The surface that the binder covered was made mostly of loops, with a few stretches of strand between them, and it mixed aromatic and aliphatic side chains with charged groups and exposed backbone. It belonged to the expansin-like EG45 domain of expansin-like protein 3 from Dictyostelium discoideum.

Target sequence: AGNCGFEKLNGPLGPGNYMIAALGSKLYQNGAQCGQCFKISNSKNASVTVMATDSCHDAGYCQRDNHFDLSPAAFSILGPQSQGVLDGLSYVKVPCEVSGN

The starting design was a minibinder of 68 residues: NGRPVKSYKYRYPYPEGEAEVYIYEFADGSLLVLVEVPVRGVTKPYFVYAENDEDAERKVRRIVREAQ

A model of the two together, with the target as the first chain:
């Protein structure tokens, strides 16, 4: 399980086809945001809703304000897989409504 | 939301197959529900919050029906 303690859910790595994310340390707030859903949008009006299921701890990206480490499925909605990190994203907290895509 | 205080899973059979349901209970009694529905050999995940076990069952039934 990831740091949120949801058995089965180890975002962003597992399951990679689920719309889940690990939160950067500042957004994670010591687990307070676990289970929260975020609608993330790029500048081209593509969006995906992900659930926060884990924290990320890398010294670089994970320490930035409002960082998301997205599952491969969620990442693919917002930009090319080869970028590894997407810029220009916005988010809002939303009710957790579900898509199986 | 926070970390769950307990969790469990069960299987939900229906005429076309069987879903796996994971329930994560938070301290305030609310539930996060993950429903894994097999559709044509592919598992599709659905997340929903529920107020209690009865609400969760109702939502699982709706999700399974609509995923078909």
């Amino acid at each position: 399980a990831g740091n949120c303690g949801f058995e089965k859910l180890n975002g962003p790595l597992g399951p990679g086809n689920y719309m889940i994310a690990a939160l950067g340390s500042k957004l994670y707030q010591n687990g307070a945001q676990c289970g929260q859903c975020f609608k993330i949008s790029n500048s081209k009006n593509a969006s995906v809703t992900v659930m926060a299921t884990d924290s990320c701890h890398d010294a670089g990206y994970c320490q930035r304000d409002n960082h998301f480490d997205l599952s491969p499925a969620a990442f693919s909605i917002l930009g090319p897989q080869s970028q590894g990190v997407l810029d220009g994203l916005s988010y809002v907290k939303v009710p957790c409504e579900v898509s199986g895509n | 939301n926070g970390r769950p205080v307990k969790s469990y899973k069960y299987r939900y059979p229906y005429p076309e197959g069987e879903a796996e349901v994971y329930i994560y209970e938070f301290a305030d009694g609310s539930l996060l529900v993950l429903v894994e529905v097999p559709v044509r050999g592919v598992t599709k995940p659905y997340f929903v919050y529920a107020e209690n076990d009865e609400d969760a069952e109702r939502k699982v039934r709706r999700i399974v029906r609509e995923a078909q």

Every structure described here, and every gain, loss or tie in binding, was computed rather than measured.

In the starting model, the binder's N-terminal loop lay along target N3 to F6 and reached target C34. Its second and third strands covered target F6 to L9, Y18 and M51, and its fourth strand ran beside target C96 to G100. Each mutant was made from the running best and compared with it, beginning with this design. All changes were in the binder.

The predicted grip of the Y46Q mutant on the target loosened. On the fourth strand, the tyrosine had rested against target V98, S99 and G100, whereas glutamine only grazed V98. The broad ring probably covered this stretch in a way that a slim, flexible amide could not, and the tyrosine stayed.

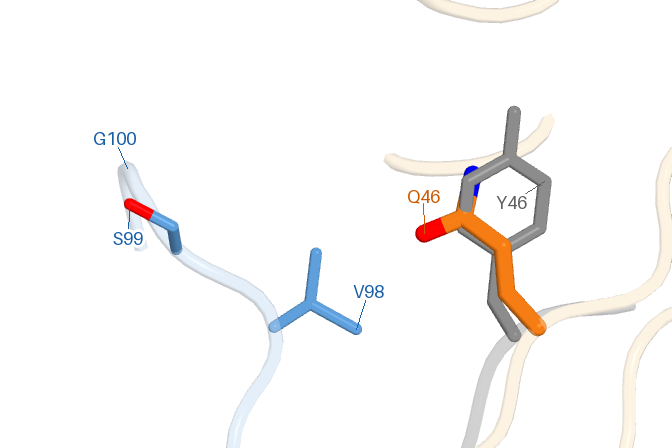
Y46Q beside target V98, S99 and G100, with the old side chain in gray, the new one in orange and target residues in blue. These views use one predicted model apiece and draw its polar contacts as dashes; some don't hold up in repeat predictions, and the text doesn't count them.

P15D was annotated as slightly reducing predicted affinity. Neither proline nor aspartate at this loop position made lasting contact with the target. Small gains and a loss elsewhere offered no clear explanation, although proline may have helped to shape the loop. The change was dropped.

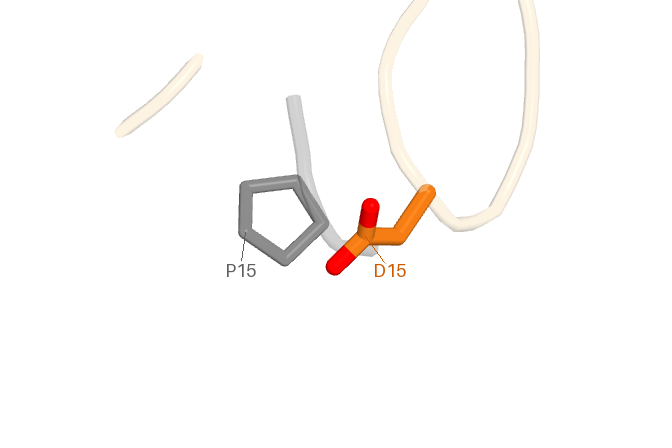
P15D in a binder loop, with no target residue near enough to be drawn.

With L32M in place, the target was predicted to be engaged better than by the running best. Leucine on the third strand had touched target F6 and M51, while methionine touched target G35, M51 and C96. Nearby, binder Y49 traded its earlier contacts for a backbone hydrogen bond with target C96. The longer, unbranched side chain may have let the strands settle differently, and this mutant became the running best.

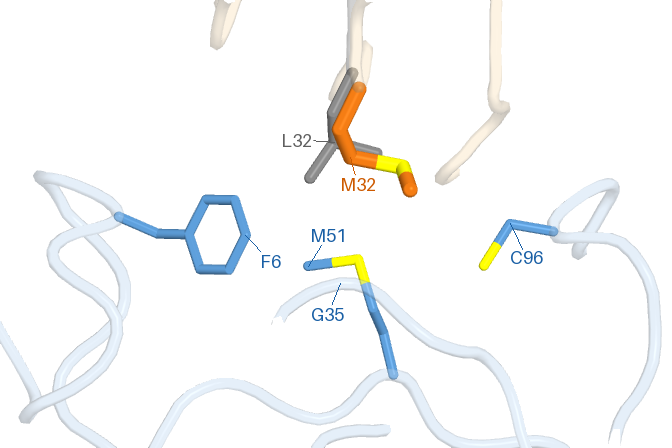
L32M among target F6, G35, M51 and C96.

The modelled grip of P4Y+Y24N+P45T+Y46I loosened greatly. The original residues had met target G5 and F6 from position 4, F6 and E7 from position 24, Y18 from position 45, and S99 and G100 from position 46. The mutant could not be placed reliably on the target, so it had no new contacts to interpret. It was discarded, with no single change identifiable as the cause.

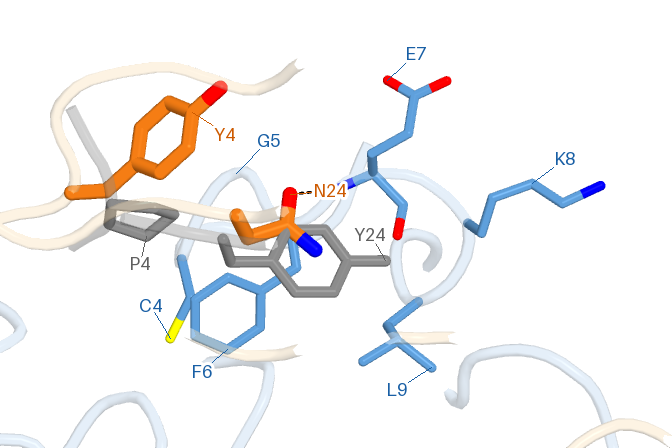
Y24N and P4Y with the target segment from C4 to L9.

Y24W was annotated as enhancing predicted affinity. Tyrosine on the second strand had lain against target F6 and E7 and hydrogen-bonded to the E7 backbone. Tryptophan gave up that bond and spread across target F6, K8 and L9. Its larger ring plausibly buried more nonpolar surface, including the hydrocarbon part of the lysine. The change joined L32M in the running best.

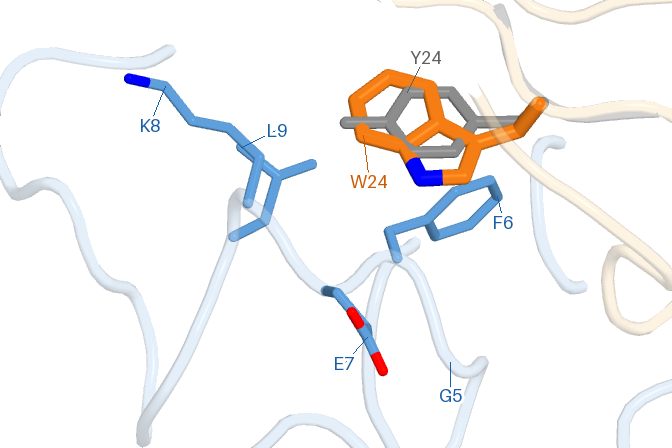
Y24W against target G5, F6, E7, K8 and L9.

With R3K in place, the target was engaged about as well as by the running best, according to the prediction. Both residues, in the N-terminal loop, bonded to the backbone of target N3 and touched C4. Lysine lost the hydrogen bonds to target Y28 and N30 but picked up a contact with G31. Arginine's extra bonds therefore seemed dispensable, though R3 was retained.

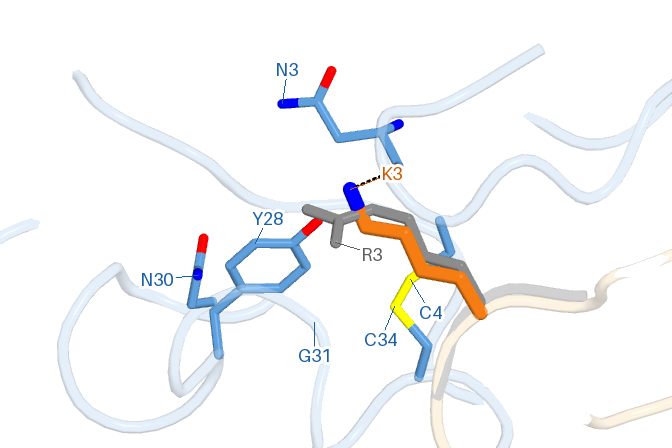
R3K near target N3, C4, Y28, N30 and G31.

The computed grip of M32L+P45A+Y49Q+R61E tightened. Position 32 returned to leucine, which kept target F6, M51 and C96 and let go of G35. On the fourth strand, A45 preserved proline's contacts with target Y18 and G100 and added a backbone hydrogen bond to target N101. Binder Q49 kept the backbone pairing with target C96, added another hydrogen bond to that backbone, and nestled against P95 and C96. Position 61, in the helix, had no lasting contact before or after.

Better hydrogen bonding along the fourth strand was a reasonable explanation, especially since alanine has a backbone NH that proline lacks. No change was isolated, however, and all four were carried forward together.

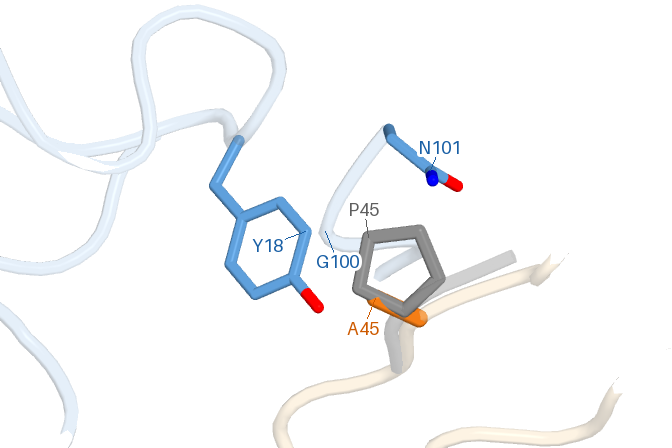
P45A beside target Y18, G100 and N101.

G2H+F26I+Y46H+R62D was annotated as strongly reducing predicted affinity. Glycine in the N-terminal loop had paired with the backbone of target G31 and A32; histidine paired with target N3 instead, and its neighbours lost their earlier hydrogen bonds to target A32, G35 and N3. Binder I26 still reached target F6, H46 exchanged packing on target S99 for a hydrogen bond, and D62 lost the helix's salt bridge to target E97. Either the rearranged loop or the reversed charge could have mattered, but the effects could not be separated, and none of the changes was kept.

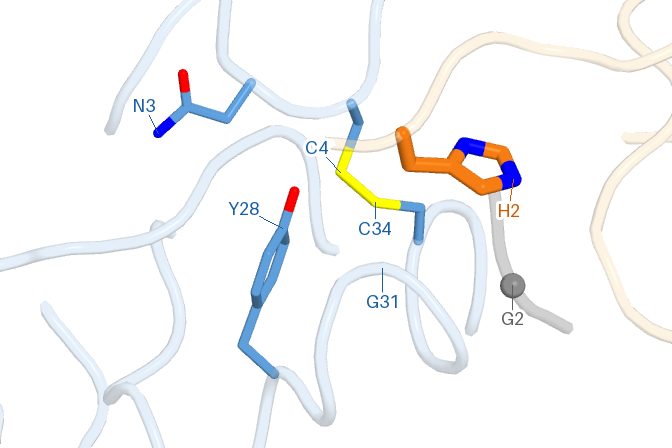
G2H near target N3, C4, Y28, G31 and C34, with the old binder laid onto the new pose.

With A45Y in place, predicted engagement of the target roughly matched that of the running best. Tyrosine kept the backbone bond to target G100, lay against Y18 and S99 to N101, and bonded to the backbone of target M19. Meanwhile, the bonds from binder positions 43 and 45 to target N101 disappeared. There was evidently room for a ring, but gains and losses may have cancelled, and alanine stayed.

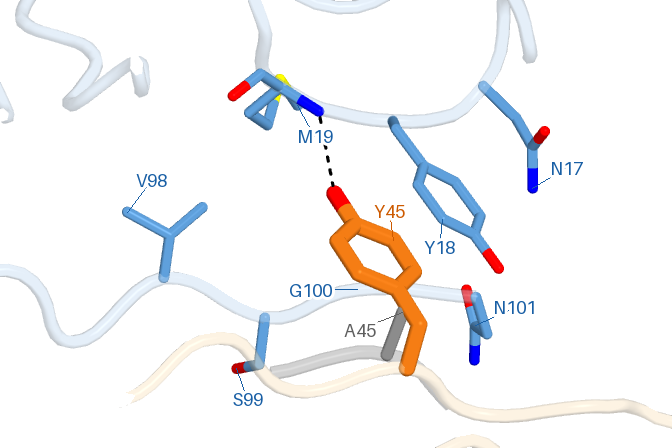
A45Y between target N17 to M19 and V98 to N101.

The predicted grip of F47R loosened sharply. From the fourth strand, phenylalanine had sat among target L9, I20, M51, V98 and G100, with its backbone paired to V98. The arginine mutant gave no trustworthy bound arrangement and was set aside. Burying a charge in such a hydrophobic patch was probably too costly.

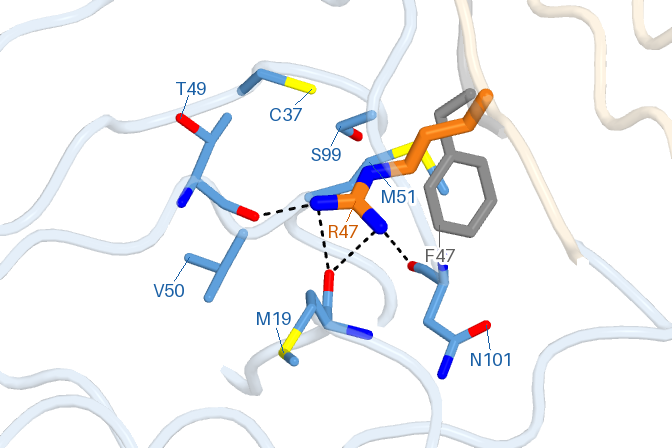
F47R with target M19, C37, T49, V50, M51, S99 and N101.

P4R was annotated as greatly reducing computed affinity. Proline had leaned on target F6, whereas arginine formed a salt bridge with target E7. Binder N1 and G2 also lost their backbone bonds to target A32. A new ion pair apparently could not repay the loss of a rigid residue that touched F6 and may have positioned the loop, so proline remained.

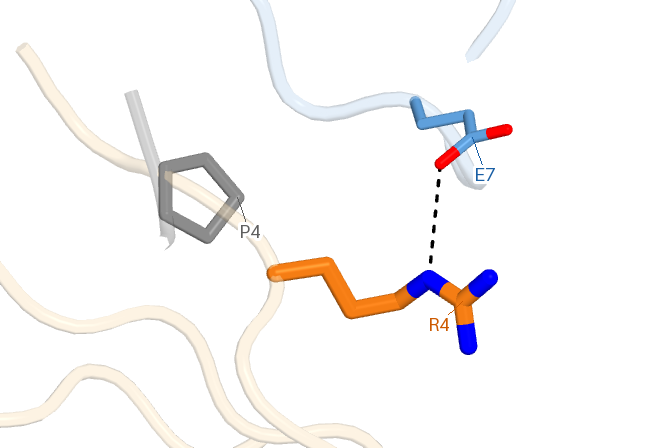
P4R and target E7, with the old binder superimposed on the new pose.

With F26L+E36V+K44H+K59N in place, the target was predicted to be engaged far worse than by the running best. Binder L26 still touched target F6, H44 gained a hydrogen bond to target N101, and N59 lost only a faint contact with target E97. The clearest local loss was on the third strand, where E36 had made a salt bridge to target K8 and a hydrogen bond to target Y18. Valine could make neither, which made it a likely but unproven cause. The set was rejected.

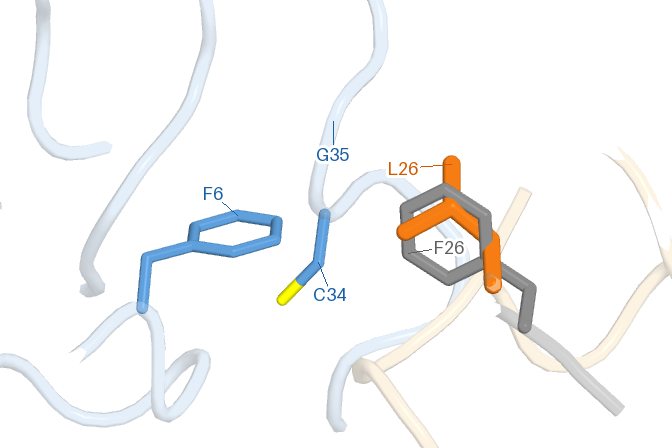
F26L near target F6, C34 and G35.

The modelled grip of F47L loosened greatly. Leucine kept target M51 and V98, including the backbone pairing, but no longer reached L9, I20 or G100. Binder Q49 also lost its backbone pairing with target C96. Taken with F47R, this suggested that the site needed the size and shape of the ring as well as its hydrophobicity. Phenylalanine stayed.

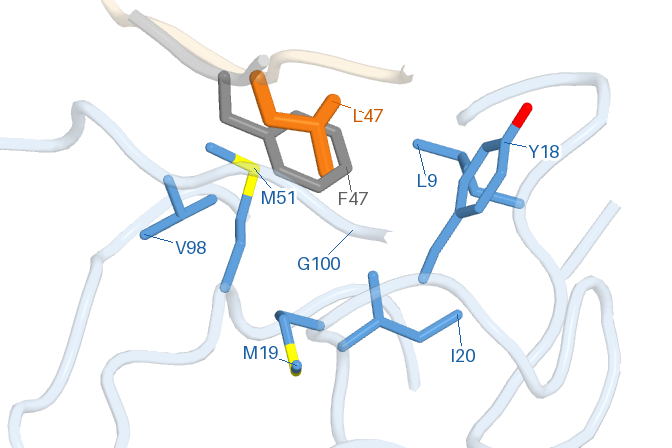
F47L among target L9, I20, M51, V98 and G100.

A45N was annotated as reducing predicted affinity. Asparagine still touched target Y18 and found a hydrogen bond to target N17, but it lost alanine's backbone bonds to G100 and N101. The pairing of binder F47 with target V98 went too. The new bond seemed a poor exchange for backbone bonding along the strand, and the change was dropped.

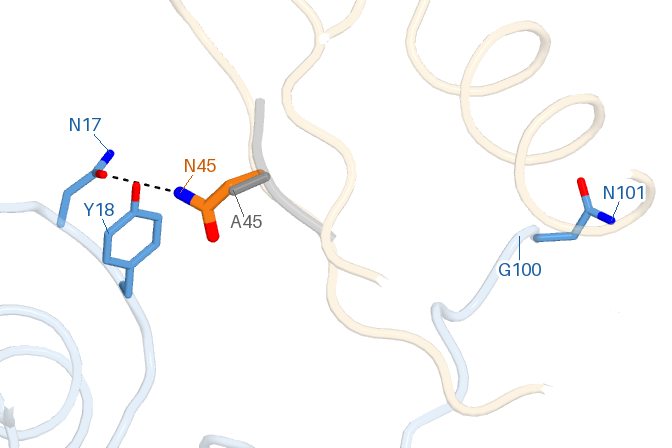
A45N beside target N17, Y18, G100 and N101.

With Q49W in place, computed engagement of the target fell far below that of the running best. Tryptophan touched target G35 and C96 and bonded to the G35 backbone, but glutamine's hydrogen bonds to C96 were gone. Binder N1 and G2 lost their hold on target A32, and N1 also lost its bond to G35. The bulky ring may have disturbed both the strand and the N-terminal loop, and it was not kept.

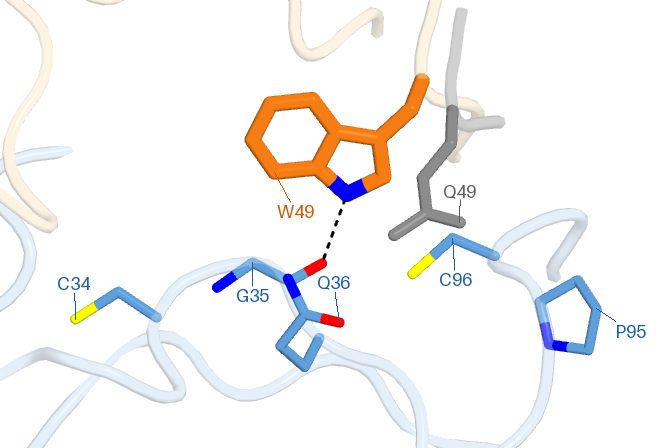
Q49W near target C34, G35, Q36, P95 and C96.

The predicted grip of A45R weakened severely. Arginine lay against target Y18 and N101 and kept the backbone bond to G100, but lost the one to N101. Elsewhere, binder L34 left target Y18, and binder G2 lost its bond to target A32. Since tyrosine had been tolerated, size alone was an unlikely cause. Charge may have contributed, though the contacts did not fully explain so large a drop. Alanine was retained.

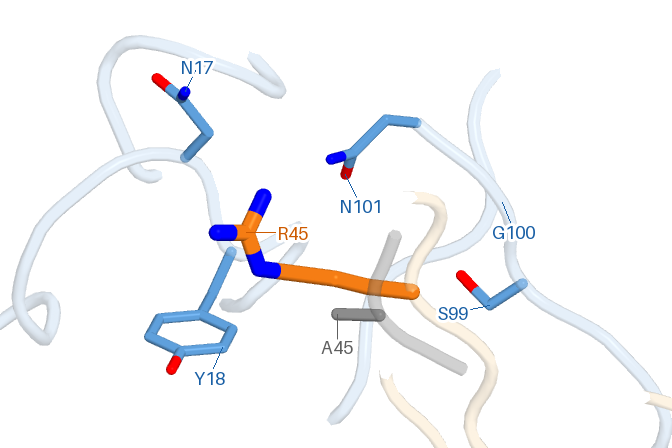
A45R with target N17, Y18, S99, G100 and N101.

N1Y was annotated as about neutral for predicted affinity. At the binder's N-terminus, tyrosine kept the backbone bond to target A32, added one to C34, and lay over G35 and Q36 in place of asparagine's hydrogen bond to G35. A few contacts of binder R3 and Q49 were lost. The added surface brought no apparent net benefit, and the running best stood.

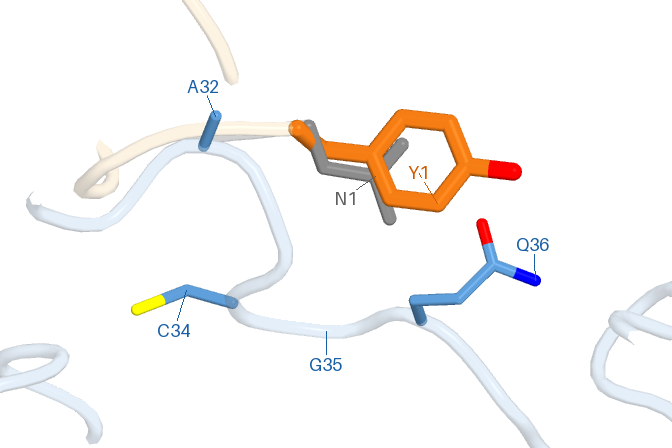
N1Y beside target A32, C34, G35 and Q36.

With A27P in place, the target was predicted to be engaged slightly better than by the running best. Neither residue at this loop position made lasting contact with the target, and binder Q49 even lost its contact with target P95 and a hydrogen bond to C96. The contacts thus did not explain the gain, although proline may have stiffened the loop after the second strand. The change was carried forward.

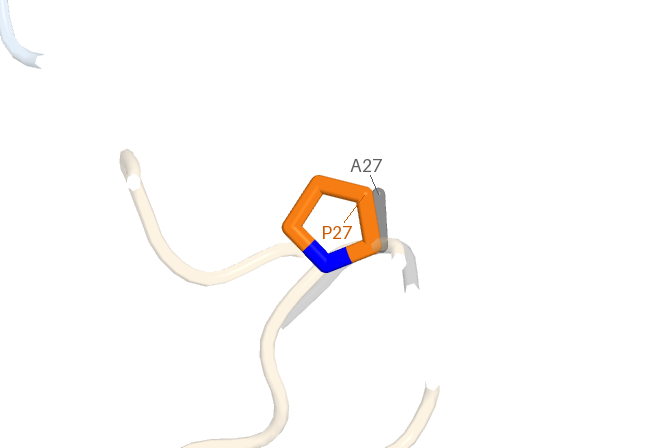
A27P in a binder loop, with no target residue within drawing range.

That mutant was the best design overall, with a confidently modelled interface and far better predicted binding than the start. It differed from the start by Y24W+A27P+P45A+Y49Q+R61E, position 32 having returned to leucine.

Final sequence: NGRPVKSYKYRYPYPEGEAEVYIWEFPDGSLLVLVEVPVRGVTKAYFVQAENDEDAERKVERIVREAQ

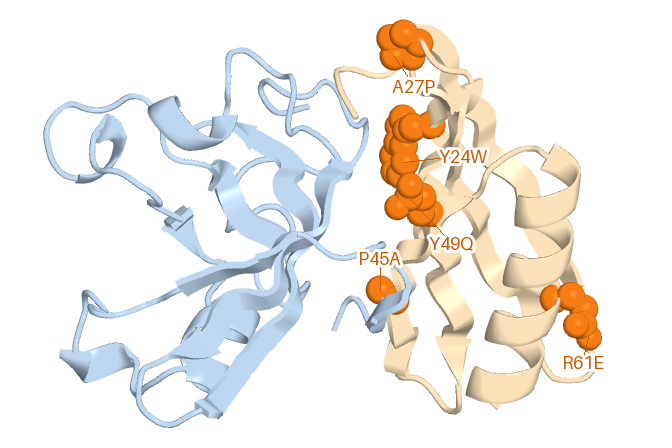
The whole final complex, with the target in pale blue, the binder in pale orange and the side chains that differ from the start as orange spheres.

Against this target, the predictions favored a hydrophobic centre bordered by backbone hydrogen bonds. They preferred phenylalanine at binder position 47, over target L9, I20, M51 and V98, and tryptophan at position 24, over target F6 and L9. Tyrosine did better than glutamine at position 46. Position 32 suited a nonpolar side chain: methionine helped as a single change, while leucine served in the best design.

Along the fourth strand, the predictions favored residues that preserved backbone bonding to target C96, V98, G100 and N101, with alanine or tyrosine at binder position 45 and glutamine rather than tryptophan at 49. They also favored proline at position 4 and, slightly, at 27, while positions 1 and 3 tolerated the alternatives tried. Keeping binder E36 opposite target K8 and Y18, and a positive helix residue near target E97, looked prudent, though that evidence came only from combined changes. The predictions argued against a charged or smaller side chain at 47, asparagine or arginine at 45, and new side-chain contacts that came at the cost of the N-terminal loop's backbone bonds.